# Fitting a minibinder to an acyl-CoA thioesterase

An arginine sits near the end of a helix on this target, an acyl-CoA thioesterase from Thermoleophilia. The site follows that largely hydrophobic helix and the edge of a neighbouring β-sheet. Nothing here is measured: every structure and outcome is a computed prediction.

Target sequence: MGIADANTAGNVHGGVIMHLCDEVAGIAAVRHSGRRVVTVAMDRMTFLLPIYTGQLVTVLATVNAAWRSSMEVGVRLQSEHVRTGETAHASTAYLTMVALDDEGRPAEVPPLAPETAEEGRRAREAQVRRDNRLAERAGIDAERART

Starting binder, 73 residues: MIKKMTKKEALKLLGKDDEIVKYKSKYIKMSARKNGKTLEVEITFNADFDLEEVLKELREIRKRLLKIIEEED

Backbone model:
């Protein structure tokens, strides 16, 4: 194995991948809410495989759940070798995004009413992630109040 | 000169049609659709591109959508 292995593919750094996830998720959230959005949390980011030059990259953003003013957007990244069509799942992220009104305050978003089993699963899993995040914050706040 | 998403294209992407809505720019291909009640956005790009340019393109798309939303209010 010569220099070609080192020179034929470059890794996309995790920070760039996180930025890609955030931008695509933002588009999905704007489309759902009809409002500008801000990211307030990124949960469960996984980097399973590198993304290399010479690949097509697909980023799929799905609005999994909507609450009063917030949404969870699930993001999956896939890579595909252009010549072979071989695909691989590279990364997953879950972002919580808040819709804002013109004054920068949280604004209501349209509800997401799941109908299929898959839609229901995505919504329930999103609720678990939300509940865990809130419980963690509350627990940390309680620890800080002890001093 | 890099083309920007037109008002007509932005309105289609903001719409709630059941069919797949497609958009293509210099650096990305984008599709948006409903899958049942679930809204999905898919972006495809070549990893050989300068990824900062891909990110700029995505930011410009978001800005364009928001500007059209504001104008329709």
């Amino acid at each position: 194995m010569g220099i070609a292995d080192a020179n034929t593919a470059g890794n996309v750094h995790g920070g760039v991948i996180m930025h890609l996830c955030d931008e695509v998720a933002g588009i999905a959230a704007v489309r759902h809410s009809g409002r500008r959005v801000v990211t307030v949390a990124m949960d469960r980011m996984t980097f399973l495989l590198p993304i290399y030059t010479g690949q097509l990259v697909t980023v799929l953003a799905t609005v999994n759940a909507a609450w009063r003013s917030s949404m969870e957007v699930g993001v999956r990244l896939q890579s595909e070798h252009v010549r072979t069509g071989e695909t691989a799942h590279a990364s997953t992220a879950y972002l919580t995004m808040v819709a804002l009104d013109d004054e920068g305050r949280p604004a209501e978003v349209p509800p997401l009413a799941p109908e299929t089993a898959e839609e229901g699963r995505r919504a329930r899993e999103a609720q678990v992630r939300r509940d865990n995040r809130l419980a963690e914050r509350a627990g940390i706040d309680a620890e800080r109040a002890r001093t | 000169m890099i083309k920007k998403m037109t008002k007509k294209e932005a309105l289609k992407l903001l719409g709630k049609d059941d069919e797949i809505v497609k958009y293509k720019s210099k650096y990305i291909k984008m599709s948006a659709r409903k899958n049942g009640k679930t809204l999905e956005v898919e972006i495809t790009f070549n990893a050989d591109f300068d990824l900062e340019e891909v990110l700029k393109e995505l930011r410009e798309i978001r800005k364009r959508l928001l500007k059209i939303i504001e104008e329709e209010d």

Each mutant is made from the current lead, the best design so far, and compared with it.

## 1. L39N/A47F/D48S

Q: Binder L39 grazes target A61, while loop residues A47 and D48 brush target T53. How does L39N/A47F/D48S fare?

A: It ranks far lower, and the model cannot place it reliably. A polar strand residue or a bulkier loop might be responsible, but the edits cannot be separated.

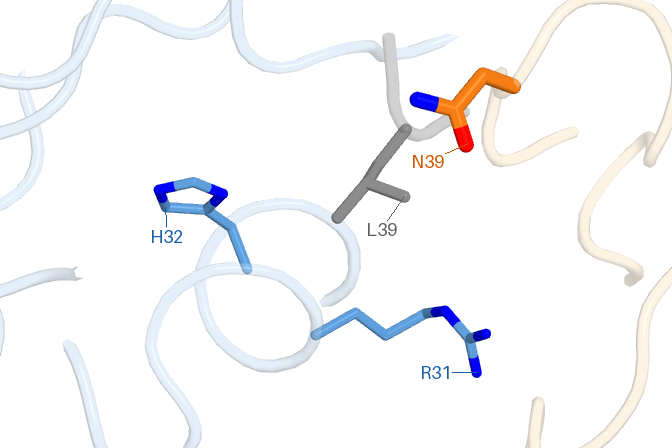
L39N beside target R31 and H32, with the old side chain gray, the new one orange and target residues blue. These views use one predicted model apiece and draw its polar contacts as dashes; some don't hold up in repeat predictions, and the text doesn't count them.

## 2. R59Y

Q: R59, on the binder's second helix, forms a salt bridge with target E23. What does R59Y do?

A: Predicted binding is essentially unchanged, and the lead stays. Tyrosine only skims E23, while backbone hydrogen bonds appear to target R31 and E119. This salt bridge seems dispensable, perhaps because binder R62 also pairs with E23.

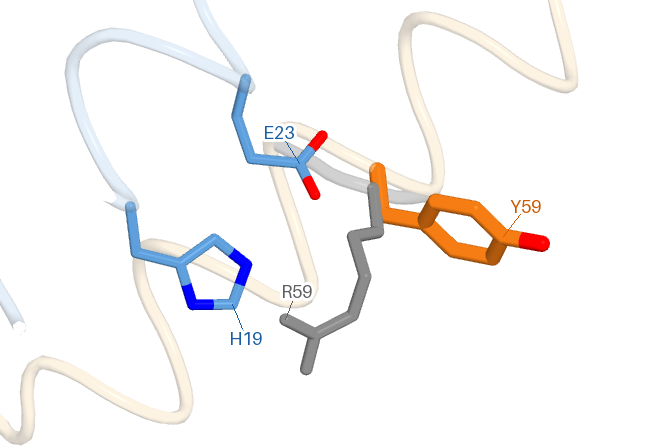
R59Y with target H19 and E23.

## 3. L13K/G36S/I43E

Q: Binder L13 makes a backbone hydrogen bond to target R31, G36 has no lasting contact, and I43 lightly meets target V57 and V59. What follows from L13K/G36S/I43E?

A: Predicted binding is sharply reduced. K13 loses the bond to R31, although S36 gains one and E43 pairs backbones with V57. Charge beside the valines may be costly, as may binder E70 approaching the like-charged target D102.

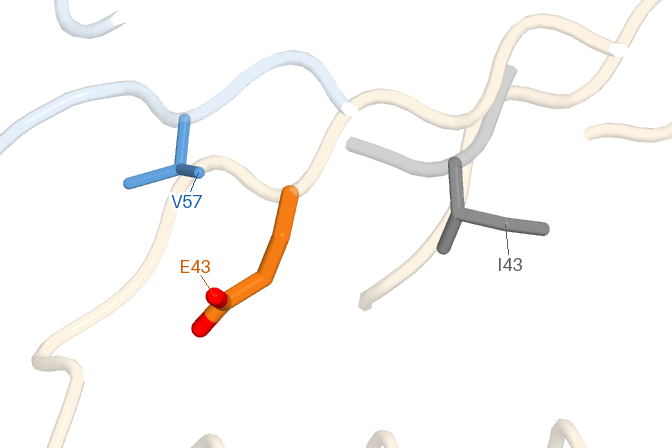
I43E with target V57, the old binder laid onto the new pose.

## 4. R33M/F45E/L58Y

Q: Binder R33 grazes target R31, F45 rests on target V57, and L58 lies against target E23, V24 and I27. Where does R33M/F45E/L58Y rank?

A: Far lower, with no trustworthy placement. Glutamate plausibly suits the hydrophobic sheet edge poorly, and tyrosine may crowd the helix, though neither is tested alone.

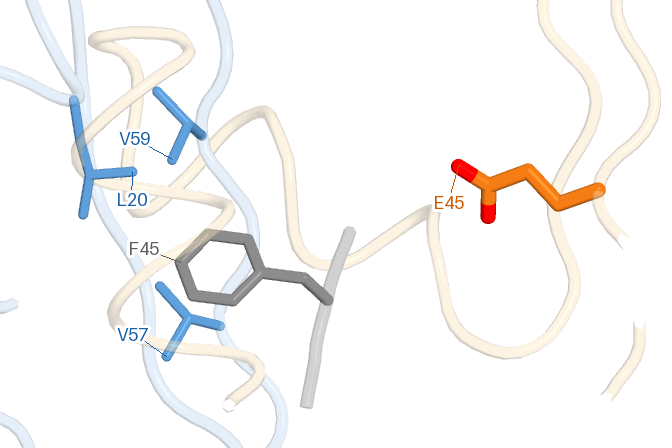
F45E with target L20, V57 and V59, the mutant laid onto the earlier design's pose.

## 5. A47V/L58R/L66V

Q: Binder A47 brushes target T53, L58 meets target E23, V24 and I27, and L66 covers target V30, R35 and R36. What about A47V/L58R/L66V?

A: Predicted binding is greatly reduced, and the binding mode is uncertain. Arginine brings charge to a mostly greasy patch and valine has less reach than leucine; either could contribute.

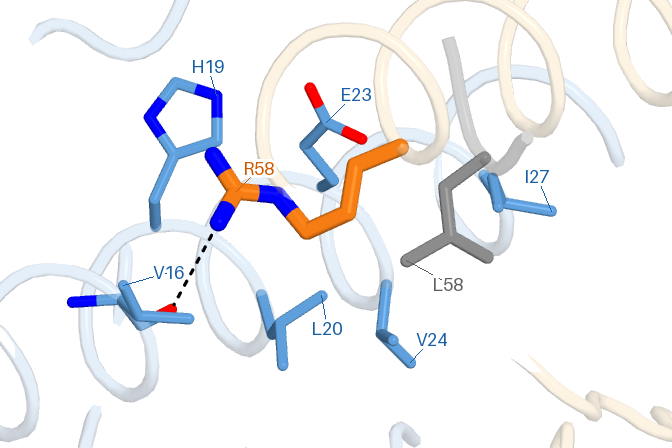
L58R with target V16, H19, L20, E23, V24 and I27.

## 6. T38N

Q: T38, on the binder's third strand, makes only slight contact with target T62. What does T38N change?

A: Predicted binding is improved, and this becomes the current lead. N38 settles against T62 and hydrogen-bonds to the backbone of target V63, while binder G15 and L39 gain contacts with target R31. The amide probably reaches a backbone partner that the shorter threonine cannot.

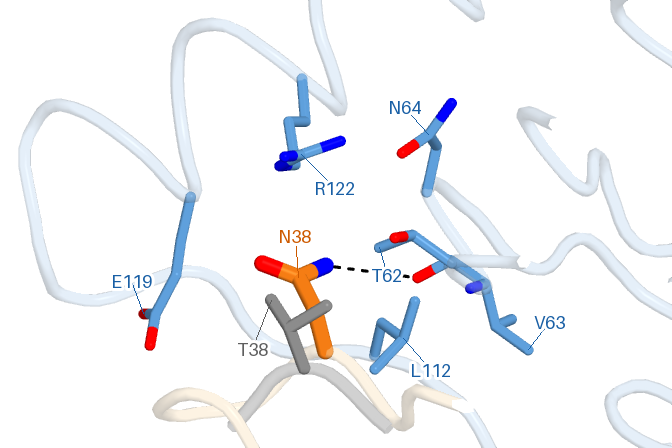
T38N with target T62, V63, N64 and E119.

## 7. L39Q

Q: Binder L39 now leans on target R31 and H32 and pairs backbones with target V63. How does L39Q compare?

A: It ranks about level, so leucine stays. Glutamine preserves those contacts and adds a hydrogen bond to R31. A long polar side chain seems acceptable here, with no net gain.

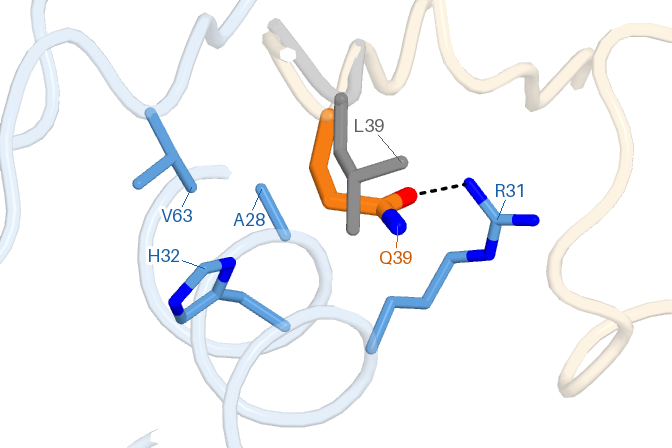
L39Q with target A28, R31, H32 and V63.

## 8. K37Y

Q: Binder loop residue K37 forms a salt bridge with target E115 and a backbone hydrogen bond to target E119. What happens with K37Y?

A: The mutant ranks lower. Tyrosine meets target L112 and E119 and bonds to the backbones of target A113 and V63, but the binder shifts. The salt bridge and binder N38's bond to V63 both disappear, probably outweighing the gains.

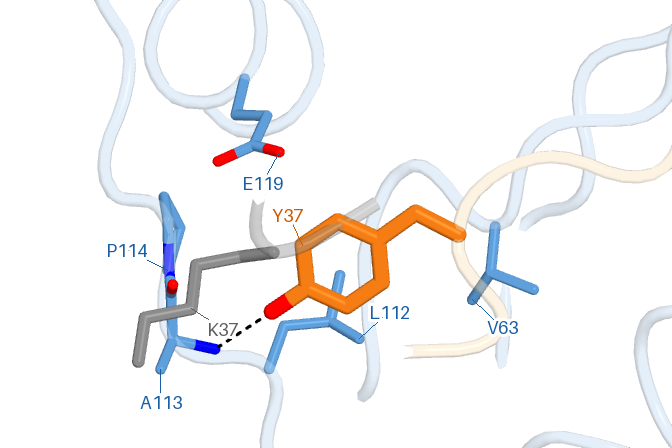
K37Y with target V63, L112, A113 and E119, the old binder laid onto the new pose.

## 9. A32G/D48E/L55V

Q: Binder A32 touches target R31, D48 meets target T53 and bonds to target G54's backbone, and L55 spans target H19 and L20. How does A32G/D48E/L55V do?

A: Predicted binding is heavily reduced. Glycine hardly reaches R31, glutamate loses the G54 bond, and valine keeps only H19. These positions seem sensitive to side-chain length, though their individual costs are unknown.

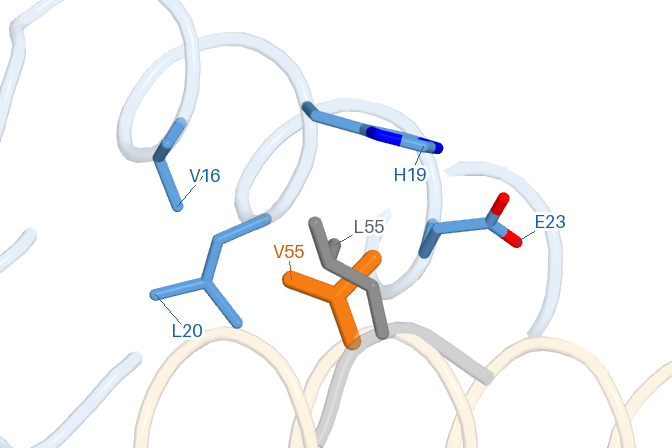
L55V with target V16, H19, L20 and E23.

## 10. E42S/F45L/L65V

Q: Binder E42 lies on target T58, F45 bridges target L20 and V57, and L65 skims target I27 and V30. What comes of E42S/F45L/L65V?

A: It ranks much lower. L45 keeps its contact and backbone pairing with V57 but misses L20, and S42 and V65 make only glancing contacts. Shrinking all three probably loosens the fit.

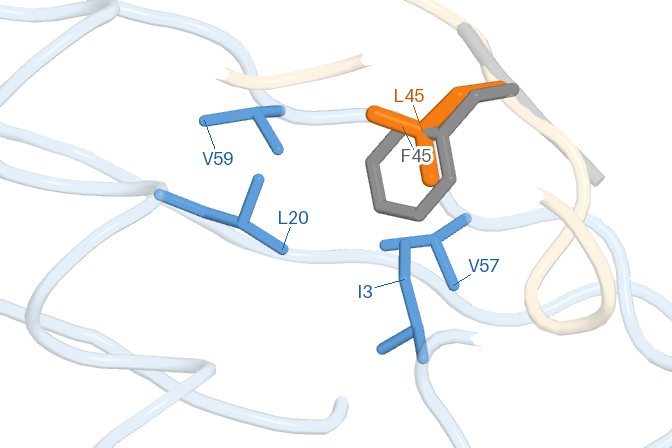
F45L with target I3, L20, V57 and V59.

## 11. A32Y

Q: A32, on the binder's second strand, sits against target R31. What is the effect of A32Y?

A: Predicted binding is reduced. Tyrosine adds a hydrogen bond to R31, but binder R33 loses its own, and binder K37 and N38 lose packing against target E119 and T62. The ring may push its neighbours out of position.

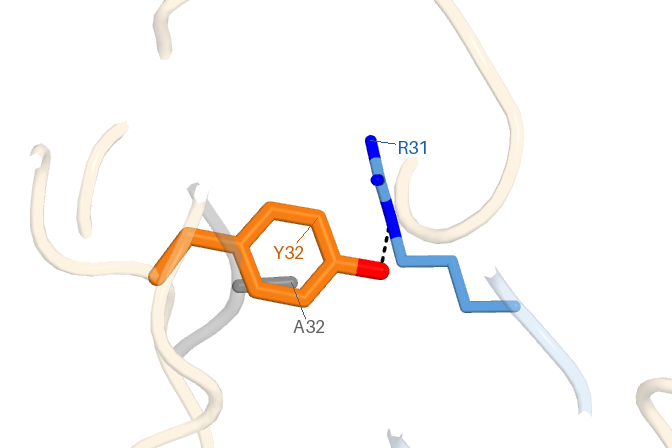
A32Y with target R31.

## 12. N38K

Q: Binder N38 touches target T62 and bonds to target V63's backbone. Where does N38K land?

A: It ranks lower. Lysine keeps T62 and reaches target E119 but gives up the V63 bond. Threonine lacks that bond too, suggesting it underlies asparagine's advantage.

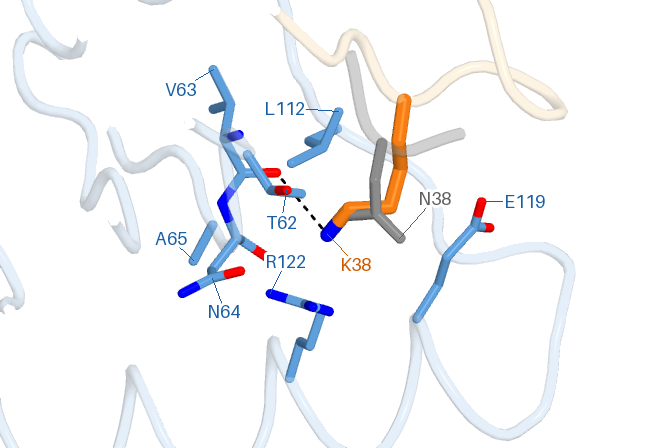
N38K with target T62, V63, N64 and E119.

## 13. I69V

Q: I69, late in the binder's second helix, rests on target G34. Does I69V matter?

A: Predicted binding is reduced. Valine still touches G34, while binder R62 trades packing on target V30 for a bond to target V37's backbone. The contacts offer no clear explanation.

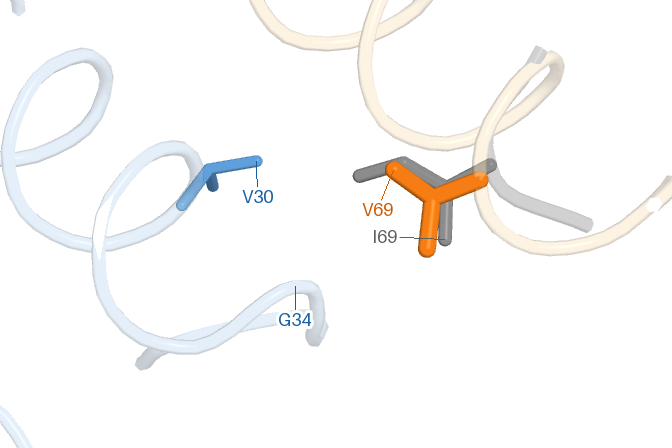
I69V with target V30 and G34.

## 14. L13F/G15S/D73N

Q: Binder L13 and G15 make backbone hydrogen bonds to target R31, and D73 has no stable contact. How does L13F/G15S/D73N perform?

A: It ranks higher and becomes the current lead. F13 keeps its bond and now lies against target I27 and R31, while binder E40 gains a hydrogen bond to target T62. Neither S15 nor N73 holds a contact. The ring covering nonpolar surface is a plausible cause, but no mutant isolates it.

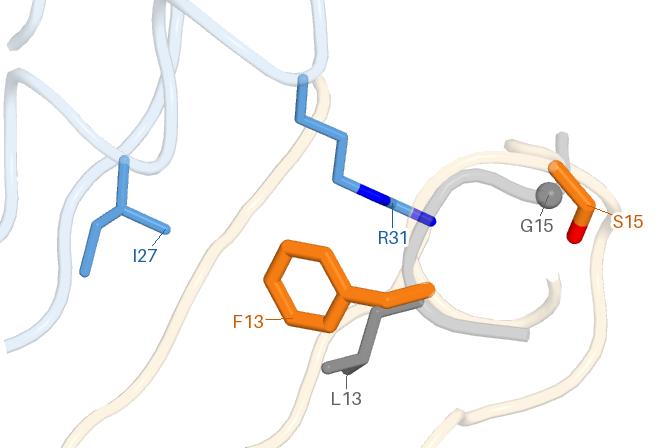
L13F and G15S with target I27 and R31.

## 15. E40R

Q: Binder E40 lies across target L60 and T62, hydrogen-bonding to the latter. What does E40R bring?

A: Predicted binding is reduced. Arginine meets target T58 and L60 but leaves T62, and binder K16 loses its bond to target R31's backbone. Glutamate's shorter, hydrogen-bond-accepting side chain seems the better match.

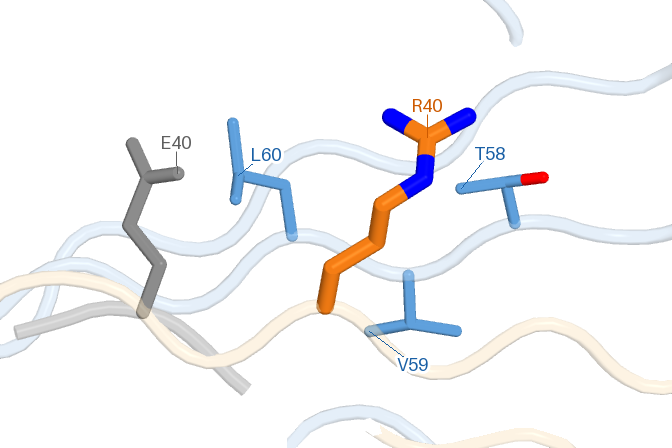
E40R with target T58, V59 and L60, the old binder laid onto the new pose.

## 16. A32Y/R62T/L66D

Q: Binder A32 touches target R31, R62 pairs with target E23 and lies over target G26 and V30, and L66 meets target V30 and R36. How does A32Y/R62T/L66D rank?

A: Lower than the current lead. Y32 again bonds to R31, T62 loses the salt bridge, and both T62 and D66 miss V30. Those losses may hurt, but A32Y ranked lower by itself earlier, so their share is unclear.

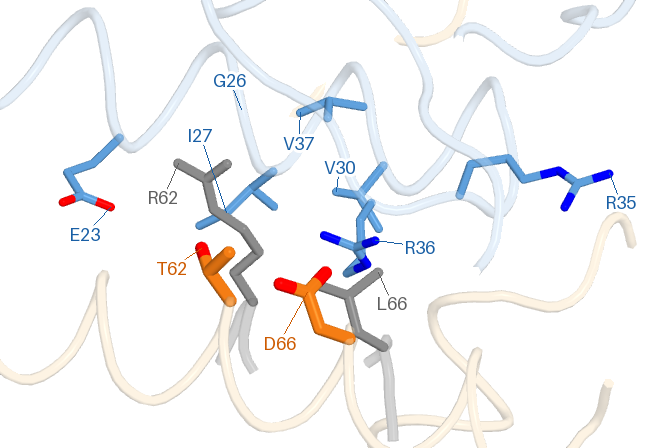
R62T and L66D with target E23, G26, I27, V30 and R36.

## What this target wants

The best design is mutant 14, carrying L13F/G15S/T38N/D73N. It ranks higher than the start, with a confidently predicted interface.

Final binder: MIKKMTKKEALKFLSKDDEIVKYKSKYIKMSARKNGKNLEVEITFNADFDLEEVLKELREIRKRLLKIIEEEN

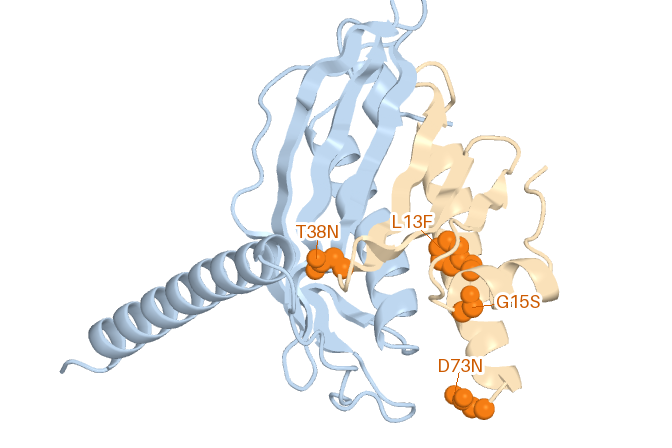
The final complex, with the target pale blue, the binder pale orange and side chains that differ from the start as orange spheres.

The predictions favor a binder strand that pairs with the target's sheet edge from Q55 to V63. Along it, they favor binder N38 for target V63's backbone, E40 for target T62, and leucine or glutamine at 39. On the flanking loops, binder K37 pairs with target E115 and D48 bonds to target G54.

Against the target helix, they favor large hydrophobic side chains at binder 13, 45, 55, 58 and 66, along with R62 facing target E23, though this evidence comes from combined edits. Isoleucine beats valine at binder 69, alanine suits 32 beside target R31, and 59 tolerates tyrosine.

The predictions disfavor tyrosine at binder 32 or 37, positive charge at 38 or 40, and combinations that shrink or charge the hydrophobic contacts.